The target is a VapC family toxin of a type II toxin-antitoxin system from Ectothiorhodospiraceae.

Target sequence: MSSARRVYLDTGVLISAFRGEDELANRALEVLDDPDVCLVLSEYVRLEVLPKPIFHKNLSEERFLQEVIGVSECIESTREIRDQAFTLACTYYLNTIDALHVSAAIAAKVDEIITLENSTKPMCNVREIVVRSLRDAG

Starting nanobody, numbered sequentially: QVQLVESGGGLVQPGGSLRLSCAASRSRFFLYDVGWYRQAPGKERESVASHSFDGIINYADSVKGRFTISRDNAKNTVYLQMNSLKPEDTAVYYCTTSFPFRSELSWGQGTQVTVSS

Co-folded model of the target and the binder:
């Protein structure tokens, strides 16, 4: 069994770590640099973050994101994940992409989801898995 | 906090060679830009060489053709091969890392290179 904490990253965390210059960006970087963290992402994260730099030919941004994805466990989209995302969206009133992220994280059995969403957002009310907002002090 | 430990410095005659090494404690070293700076007595620190995470290499004009930066991501190590050394290369050499697209650098303790007859 891995001794490292398995953490699913919301796309906002990746984008903030890459482009941000504020305290939230520093917290996002600390997660990416943490030796005790095993990064978990999904095809949904990949779809959310890669098209823009590819379309605009931002080769450094594309390479950075592909390197992070490449060292991460990347959860494939499955019928089961999509069906559970629907149930989660109905239960918690999640938007489409948040429901897919939560469902993928549950399927991967991660220790927590880390997000930049305000802790009052519906994603942070999900009870099936720990969701931690970097906007919180702890 | 990251730790950067340089080695390989020393005293060498003009025209000689040295190879500097820097071991980094970065857990995801391959995501970082790395580089070498140097500071001669009484002067400001200056960039010598840089190696981006995605393979872009730059050199100061004063060292082009004589110095080669390289990295070994499996060993979390960056190197500076210094050939055809001149007295003006005498300086403390510092290893650096930064997260890509950030201006803030992490610094090693430095290693002394002295080029003298």
């Amino acid at each position: 069994m891995s001794s490292a904490r398995r953490v699913y990253l919301d796309t906002g965390v990746l984008i903030s770590a890459f482009r941000g210059e504020d305290e939230l960006a520093n917290r996002a970087l600390e997660v990416l640099d943490d030796p005790d963290v095993c990064l978990v992402l999904s095809e949904y994260v990949r779809l959310e973050v890669l098209p823009k730099p590819i379309f605009h030919k931002n080769l450094s941004e594309e390479r950075f994101l592909q390197e992070v994805i490449g060292v991460s466990e990347c959860i494939e989209s499955t019928r089961e994940i999509r069906d559970q995302a629907f149930t989660l969206a109905c239960t918690y009133y999640l938007n489409t992409i948040d429901a897919l992220h939560v469902s993928a994280a549950i399927a991967a059995k991660v220790d927590e989801i880390i997000t930049l969403e305000n802790s009052t957002k519906p994603m942070c009310n999900v009870r099936e898995i720990v969701v931690r907002s970097l906007r919180d002090a702890g | 906090q990251v730790q950067l430990v340089e080695s390989g410095g020393g005293l060498v005659q003009p025209g000689g060679s040295l190879r500097l090494s820097c071991a980094a404690s970065r857990s995801r070293f391959f995501l970082y830009d790395v580089g070498w700076y140097r500071q001669a007595p009484g002067k400001e620190r200056e960039s010598v060489a840089s190696h981006s995470f995605d393979g872009i290499i730059n050199y100061a004009d004063s060292v082009k053709g004589r110095f080669t930066i390289s990295r070994d991501n499996a060993k979390n190590t960056v190197y500076l091969q210094m050939n055809s050394l001149k007295p003006e290369d005498t300086a403390v050499y510092y290893c650096t890392t930064s997260f890509p697209f950030r201006s803030e650098l992490s610094w090693g303790q430095g290693t002394q290179v002295t080029v003298s007859s």

All structures and binding effects here are model predictions, and experiments might show otherwise.

What happens if the nanobody's Asp54 goes to Glu in CDR2 and Arg102 to Met in CDR3?

Prediction: The pair is predicted to impair binding. Asp54 hydrogen-bonds to target Ser60, and Arg102 to the backbone of target Ser16, Ala17 and Gly20. Glu54 only grazes the surface, Met102 rests against target Asn26, and the nanobody shifts. Neither substitution can be blamed alone.

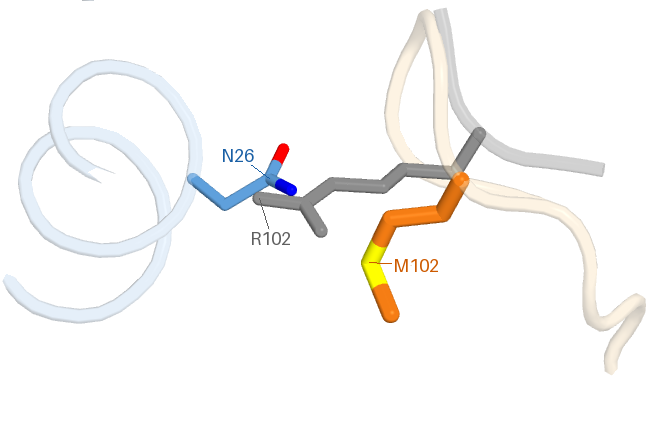
Arg102 to Met near target Asn26, with the old binder overlaid on the new pose; old side chains are gray, new ones orange and target residues blue. Each close-up shows one of several predicted models, with close polar atoms joined by dashes; a bond that most other predictions lack is treated as absent in the text.

How about Leu31 to Arg, in CDR1?

Prediction: Predicted binding is far weaker. Leu31 lies against target Phe64, Glu67 and Val68, whereas the mutant cannot be placed reliably. This largely hydrophobic patch probably tolerates a charge poorly, despite the glutamate.

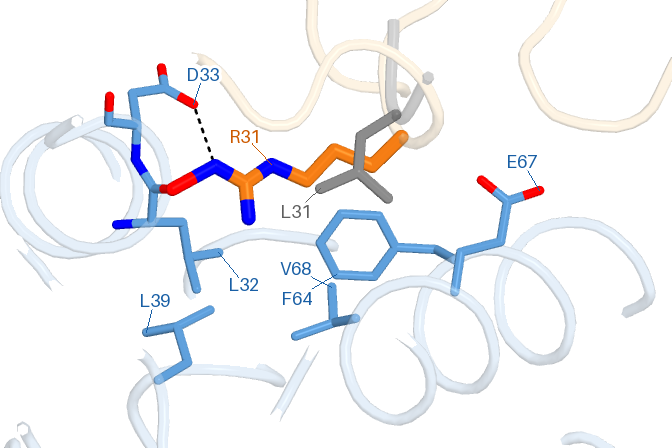
Leu31 to Arg, with target Phe64, Glu67 and Val68.

What does Arg28 to His do in the same loop?

Prediction: This mutant is a poorer predicted binder. Arg28 hydrogen-bonds to the backbone of target Leu32, Asp34 and Val37 while lying against Leu39. Histidine makes only glancing contact, probably lacking the reach and the array of donors.

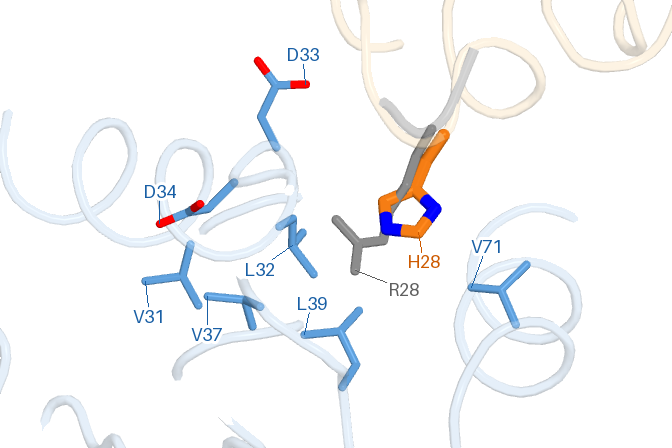
Arg28 to His, with target Leu32, Asp34, Val37 and Leu39.

And next door, Ser27 to Lys?

Prediction: Predicted binding is about the same. Lysine trades serine's hydrogen bond to the target Asp33 backbone for bonds to the Pro35 and Val37 backbone, while the binder's Arg28 loses its bond to Asp34. Gains and losses may cancel, and the starting design remains the current lead.

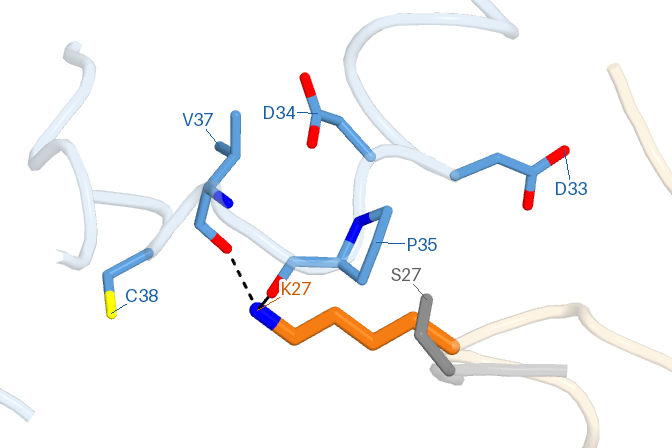
Ser27 to Lys, with target Asp33, Pro35 and Val37.

What comes of Phe30 to Tyr, in CDR1?

Prediction: The model sees little difference. Phenylalanine touches target Glu67 and Val71, while tyrosine keeps only Val71 and its hydroxyl finds no partner on the target.

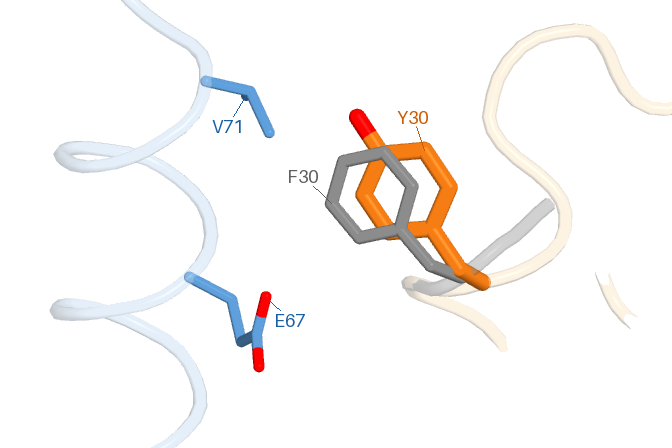
Phe30 to Tyr, with target Glu67 and Val71.

What if Arg28 to Asn is combined with Phe99 to Leu in CDR3?

Prediction: The mutant is less likely to bind, by the model. It gives up both the arginine that grips the target backbone and a ring lying against target Leu29 and Phe64. No dependable pose emerges, and the two effects cannot be separated.

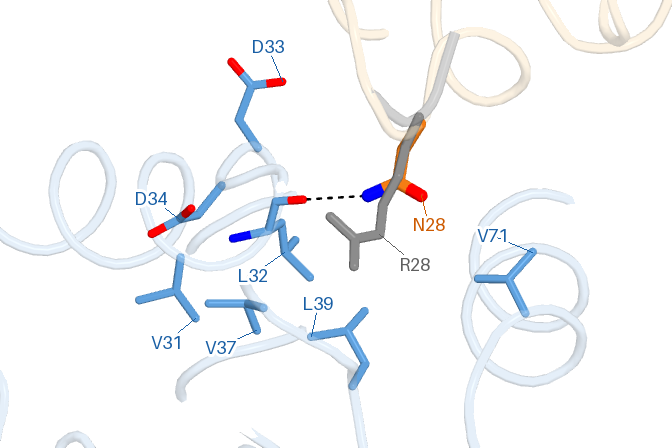
Arg28 to Asn, with target Leu32, Asp34 and Val37.

How does Arg102 to Tyr fare?

Prediction: It is predicted to impair binding. Tyrosine makes no lasting contact where arginine bonds to the backbone around target Ala17. A rigid ring seems a poor stand-in for a flexible, positively charged donor.

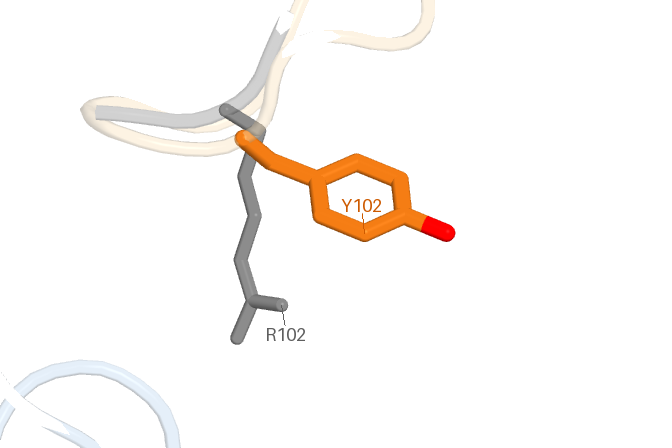
Arg102 to Tyr, with the old binder overlaid on the new pose and no target residue close enough to draw.

What about Arg28 to Ser?

Prediction: Predicted binding is weaker. Serine hydrogen-bonds to target Asp33 but loses arginine's bonds to the Leu32, Asp34 and Val37 backbone. As with histidine, a shorter side chain apparently cannot do the job.

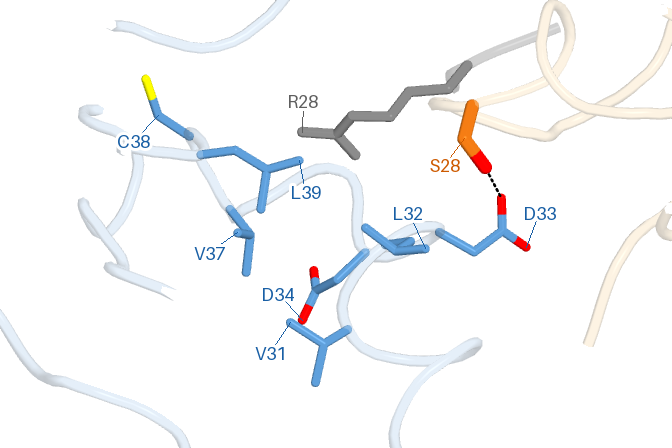
Arg28 to Ser, with target Leu32, Asp33, Asp34 and Val37.

Where does Tyr32 to Trp, in CDR1, take the design?

Prediction: This is a better predicted binder and becomes the current lead. Tyrosine hydrogen-bonds to target Asp33, whereas tryptophan lies across both Leu29 and Asp33. Broader contact with this helix may outweigh the lost bond.

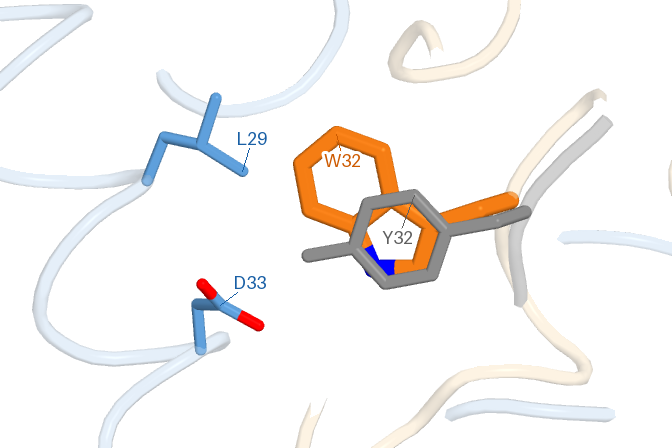
Tyr32 to Trp, with target Leu29 and Asp33.

With Trp32 in place, what follows from Phe53 to Met in CDR2 plus Arg102 to Val?

Prediction: Together they are predicted to impair binding. Phe53 sits against target Arg63 and Phe64, and Met53 stays by Phe64 while reaching Phe18. Val102 merely brushes target Asn26, losing arginine's hydrogen bonds to it and to Ala17, and the pose moves. This fits the earlier losses at 102, though Met53 may contribute.

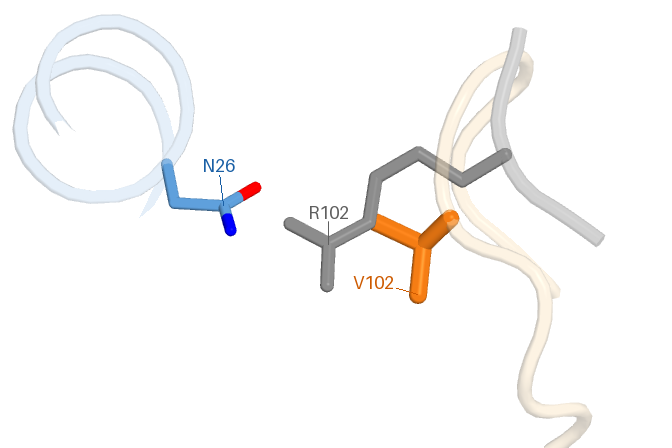
Arg102 to Val near target Asn26, with the old binder overlaid on the new pose.

What is the effect of Phe30 to Gln?

Prediction: Predicted binding is stronger, and Gln30 joins Trp32 in the current lead. Phenylalanine by now touches only target Val71, while glutamine reaches Glu67 too. A flexible polar chain may suit this mixed surface better than either ring.

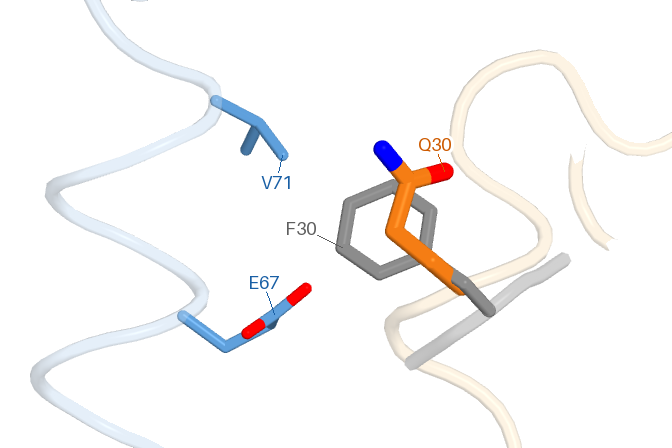
Phe30 to Gln, with target Glu67 and Val71.

What happens with Trp32 to Arg?

Prediction: It is predicted to improve binding, so Arg32 enters the current lead. Tryptophan's contact with target Leu29 gives way to a salt bridge with Asp33, and the complementary charge is a likely reason for the gain. The binder's Arg26 loses its own bridge to Asp33, while Ser27 and the Arg28 backbone gain hydrogen bonds there.

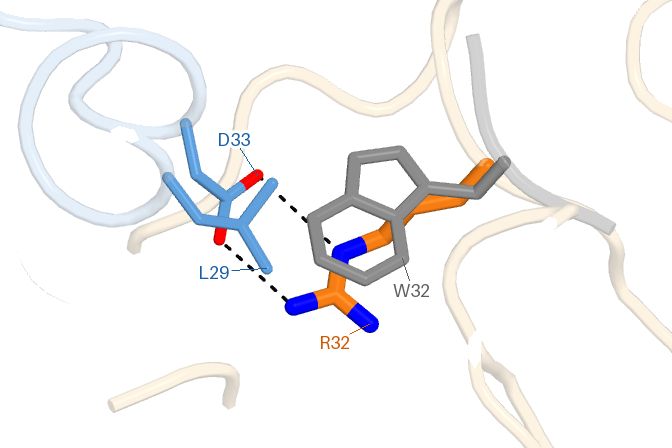
Trp32 to Arg, with target Leu29 and Asp33.

How about Phe53 to Tyr?

Prediction: Predicted binding is essentially unchanged, and the current lead stands. Both rings lie against target Arg63, Phe64 and Glu67. Tyrosine adds a hydrogen bond to the Phe64 backbone, perhaps offset by the binder's Phe99 losing touch with that residue.

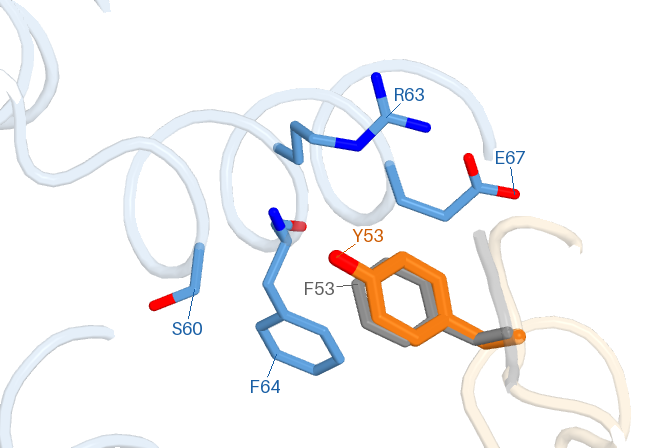
Phe53 to Tyr, with target Arg63, Phe64 and Glu67.

What does Arg26 to Trp do in CDR1?

Prediction: The mutant is far less likely to bind, by the model. Arg26 now only skims target Asp33 and Pro35, and tryptophan settles against Pro35, which hardly explains so large a drop. However, the binder's Ser27 and Arg28 lose hydrogen bonds to Asp33, suggesting that the bulky ring disturbs the loop.

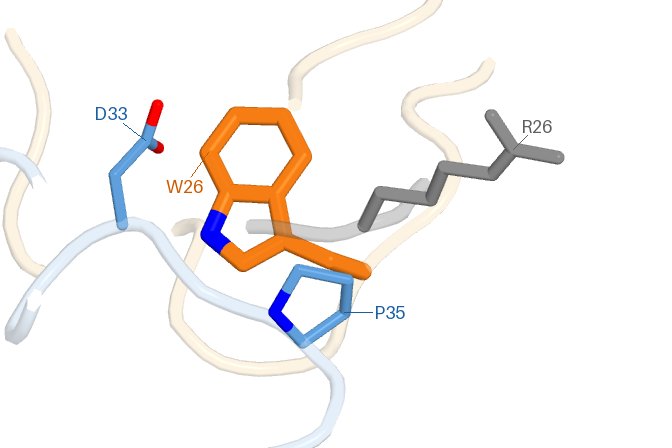
Arg26 to Trp near target Asp33 and Pro35, with the old binder overlaid on the new pose.

And Glu104 to Ser, in CDR3?

Prediction: Predicted binding holds about level. Neither side chain keeps any consistent contact with the target, and the substitution is not carried forward.

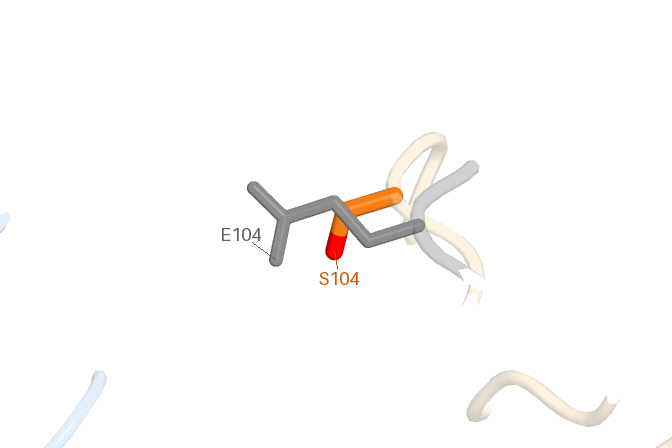
Glu104 to Ser, with no target residue close enough to draw.

What about Arg102 to Lys?

Prediction: This is about as good a predicted binder, and the current lead keeps Arg102. Arginine here hydrogen-bonds to target Asn26, while lysine bonds to the Ala17 and Gly20 backbone. Unlike methionine, tyrosine and valine, both offer a charged donor on a long chain, which seems to be what matters.

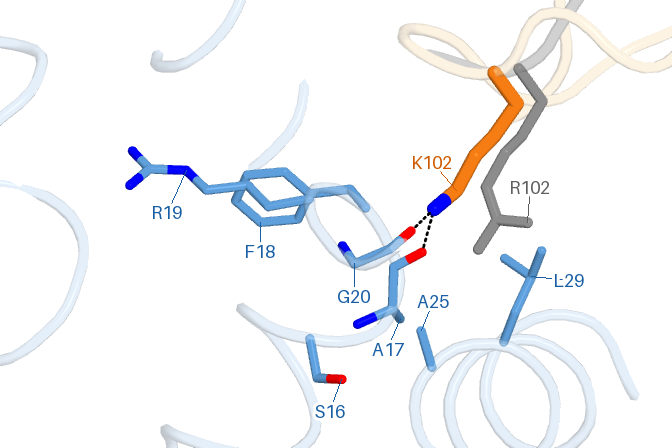
Arg102 to Lys, with target Ala17, Phe18 and Gly20.

What if Phe53 to Tyr is paired with Phe99 to Lys?

Prediction: The pair is predicted to improve binding, and both enter the current lead. Tyr53 retains target Phe64 and Glu67 but leaves Arg63. Where Phe99 touches target Leu29, Asp33 and Phe64, Lys99 touches only Asp33. Since Tyr53 alone makes little difference, the gain probably depends on Lys99, alone or in combination. Its charge may suit Asp33, although no salt bridge is modelled.

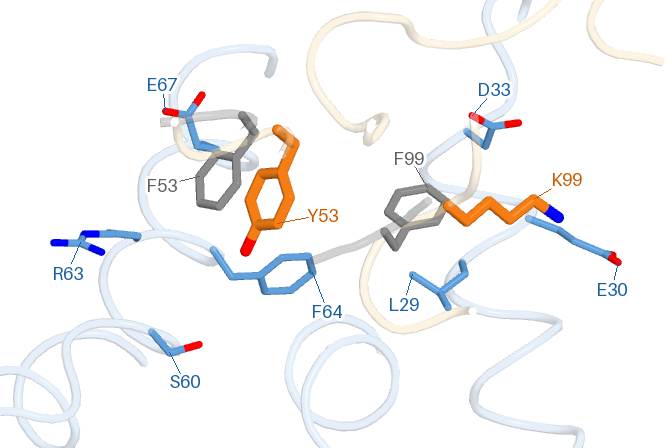
Phe53 to Tyr and Phe99 to Lys, with target Leu29, Asp33, Phe64 and Glu67.

This mutant is the best overall, carrying Gln30, Arg32, Tyr53 and Lys99. It has a confidently modelled interface and is a far better predicted binder than the starting nanobody.

Final sequence: QVQLVESGGGLVQPGGSLRLSCAASRSRFQLRDVGWYRQAPGKERESVASHSYDGIINYADSVKGRFTISRDNAKNTVYLQMNSLKPEDTAVYYCTTSKPFRSELSWGQGTQVTVSS

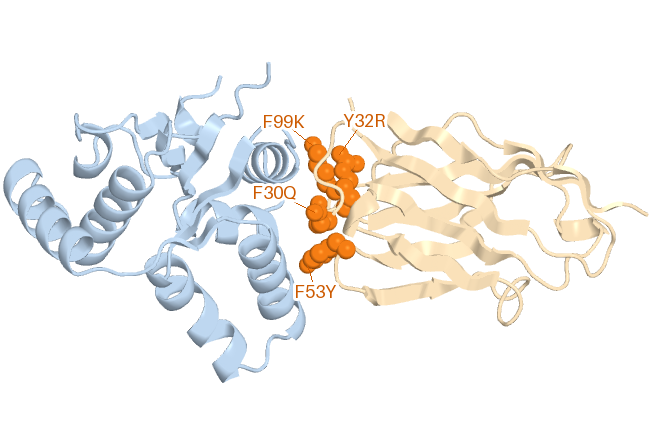
The final complex, with the target pale blue, the binder pale orange and side chains that differ from the start as orange spheres.

The predictions favor positive charge around target Asp33, with the binder's Arg32 forming a salt bridge and Lys99 nearby. They favor Arg28 for reaching the backbone of target Leu32, Asp34 and Val37, and arginine or lysine at 102 for hydrogen bonding near target Ala17 and Asn26. Along the target helix from Phe64 to Val71, they favor polar Gln30, hydrophobic Leu31 and an aromatic ring at 53. The binder's Phe101 also covers target Phe18 and Phe64, though it is never varied. The substitutions to avoid, by the model, are shorter side chains at 28, uncharged ones at 102 and, above all, arginine at 31 or tryptophan at 26.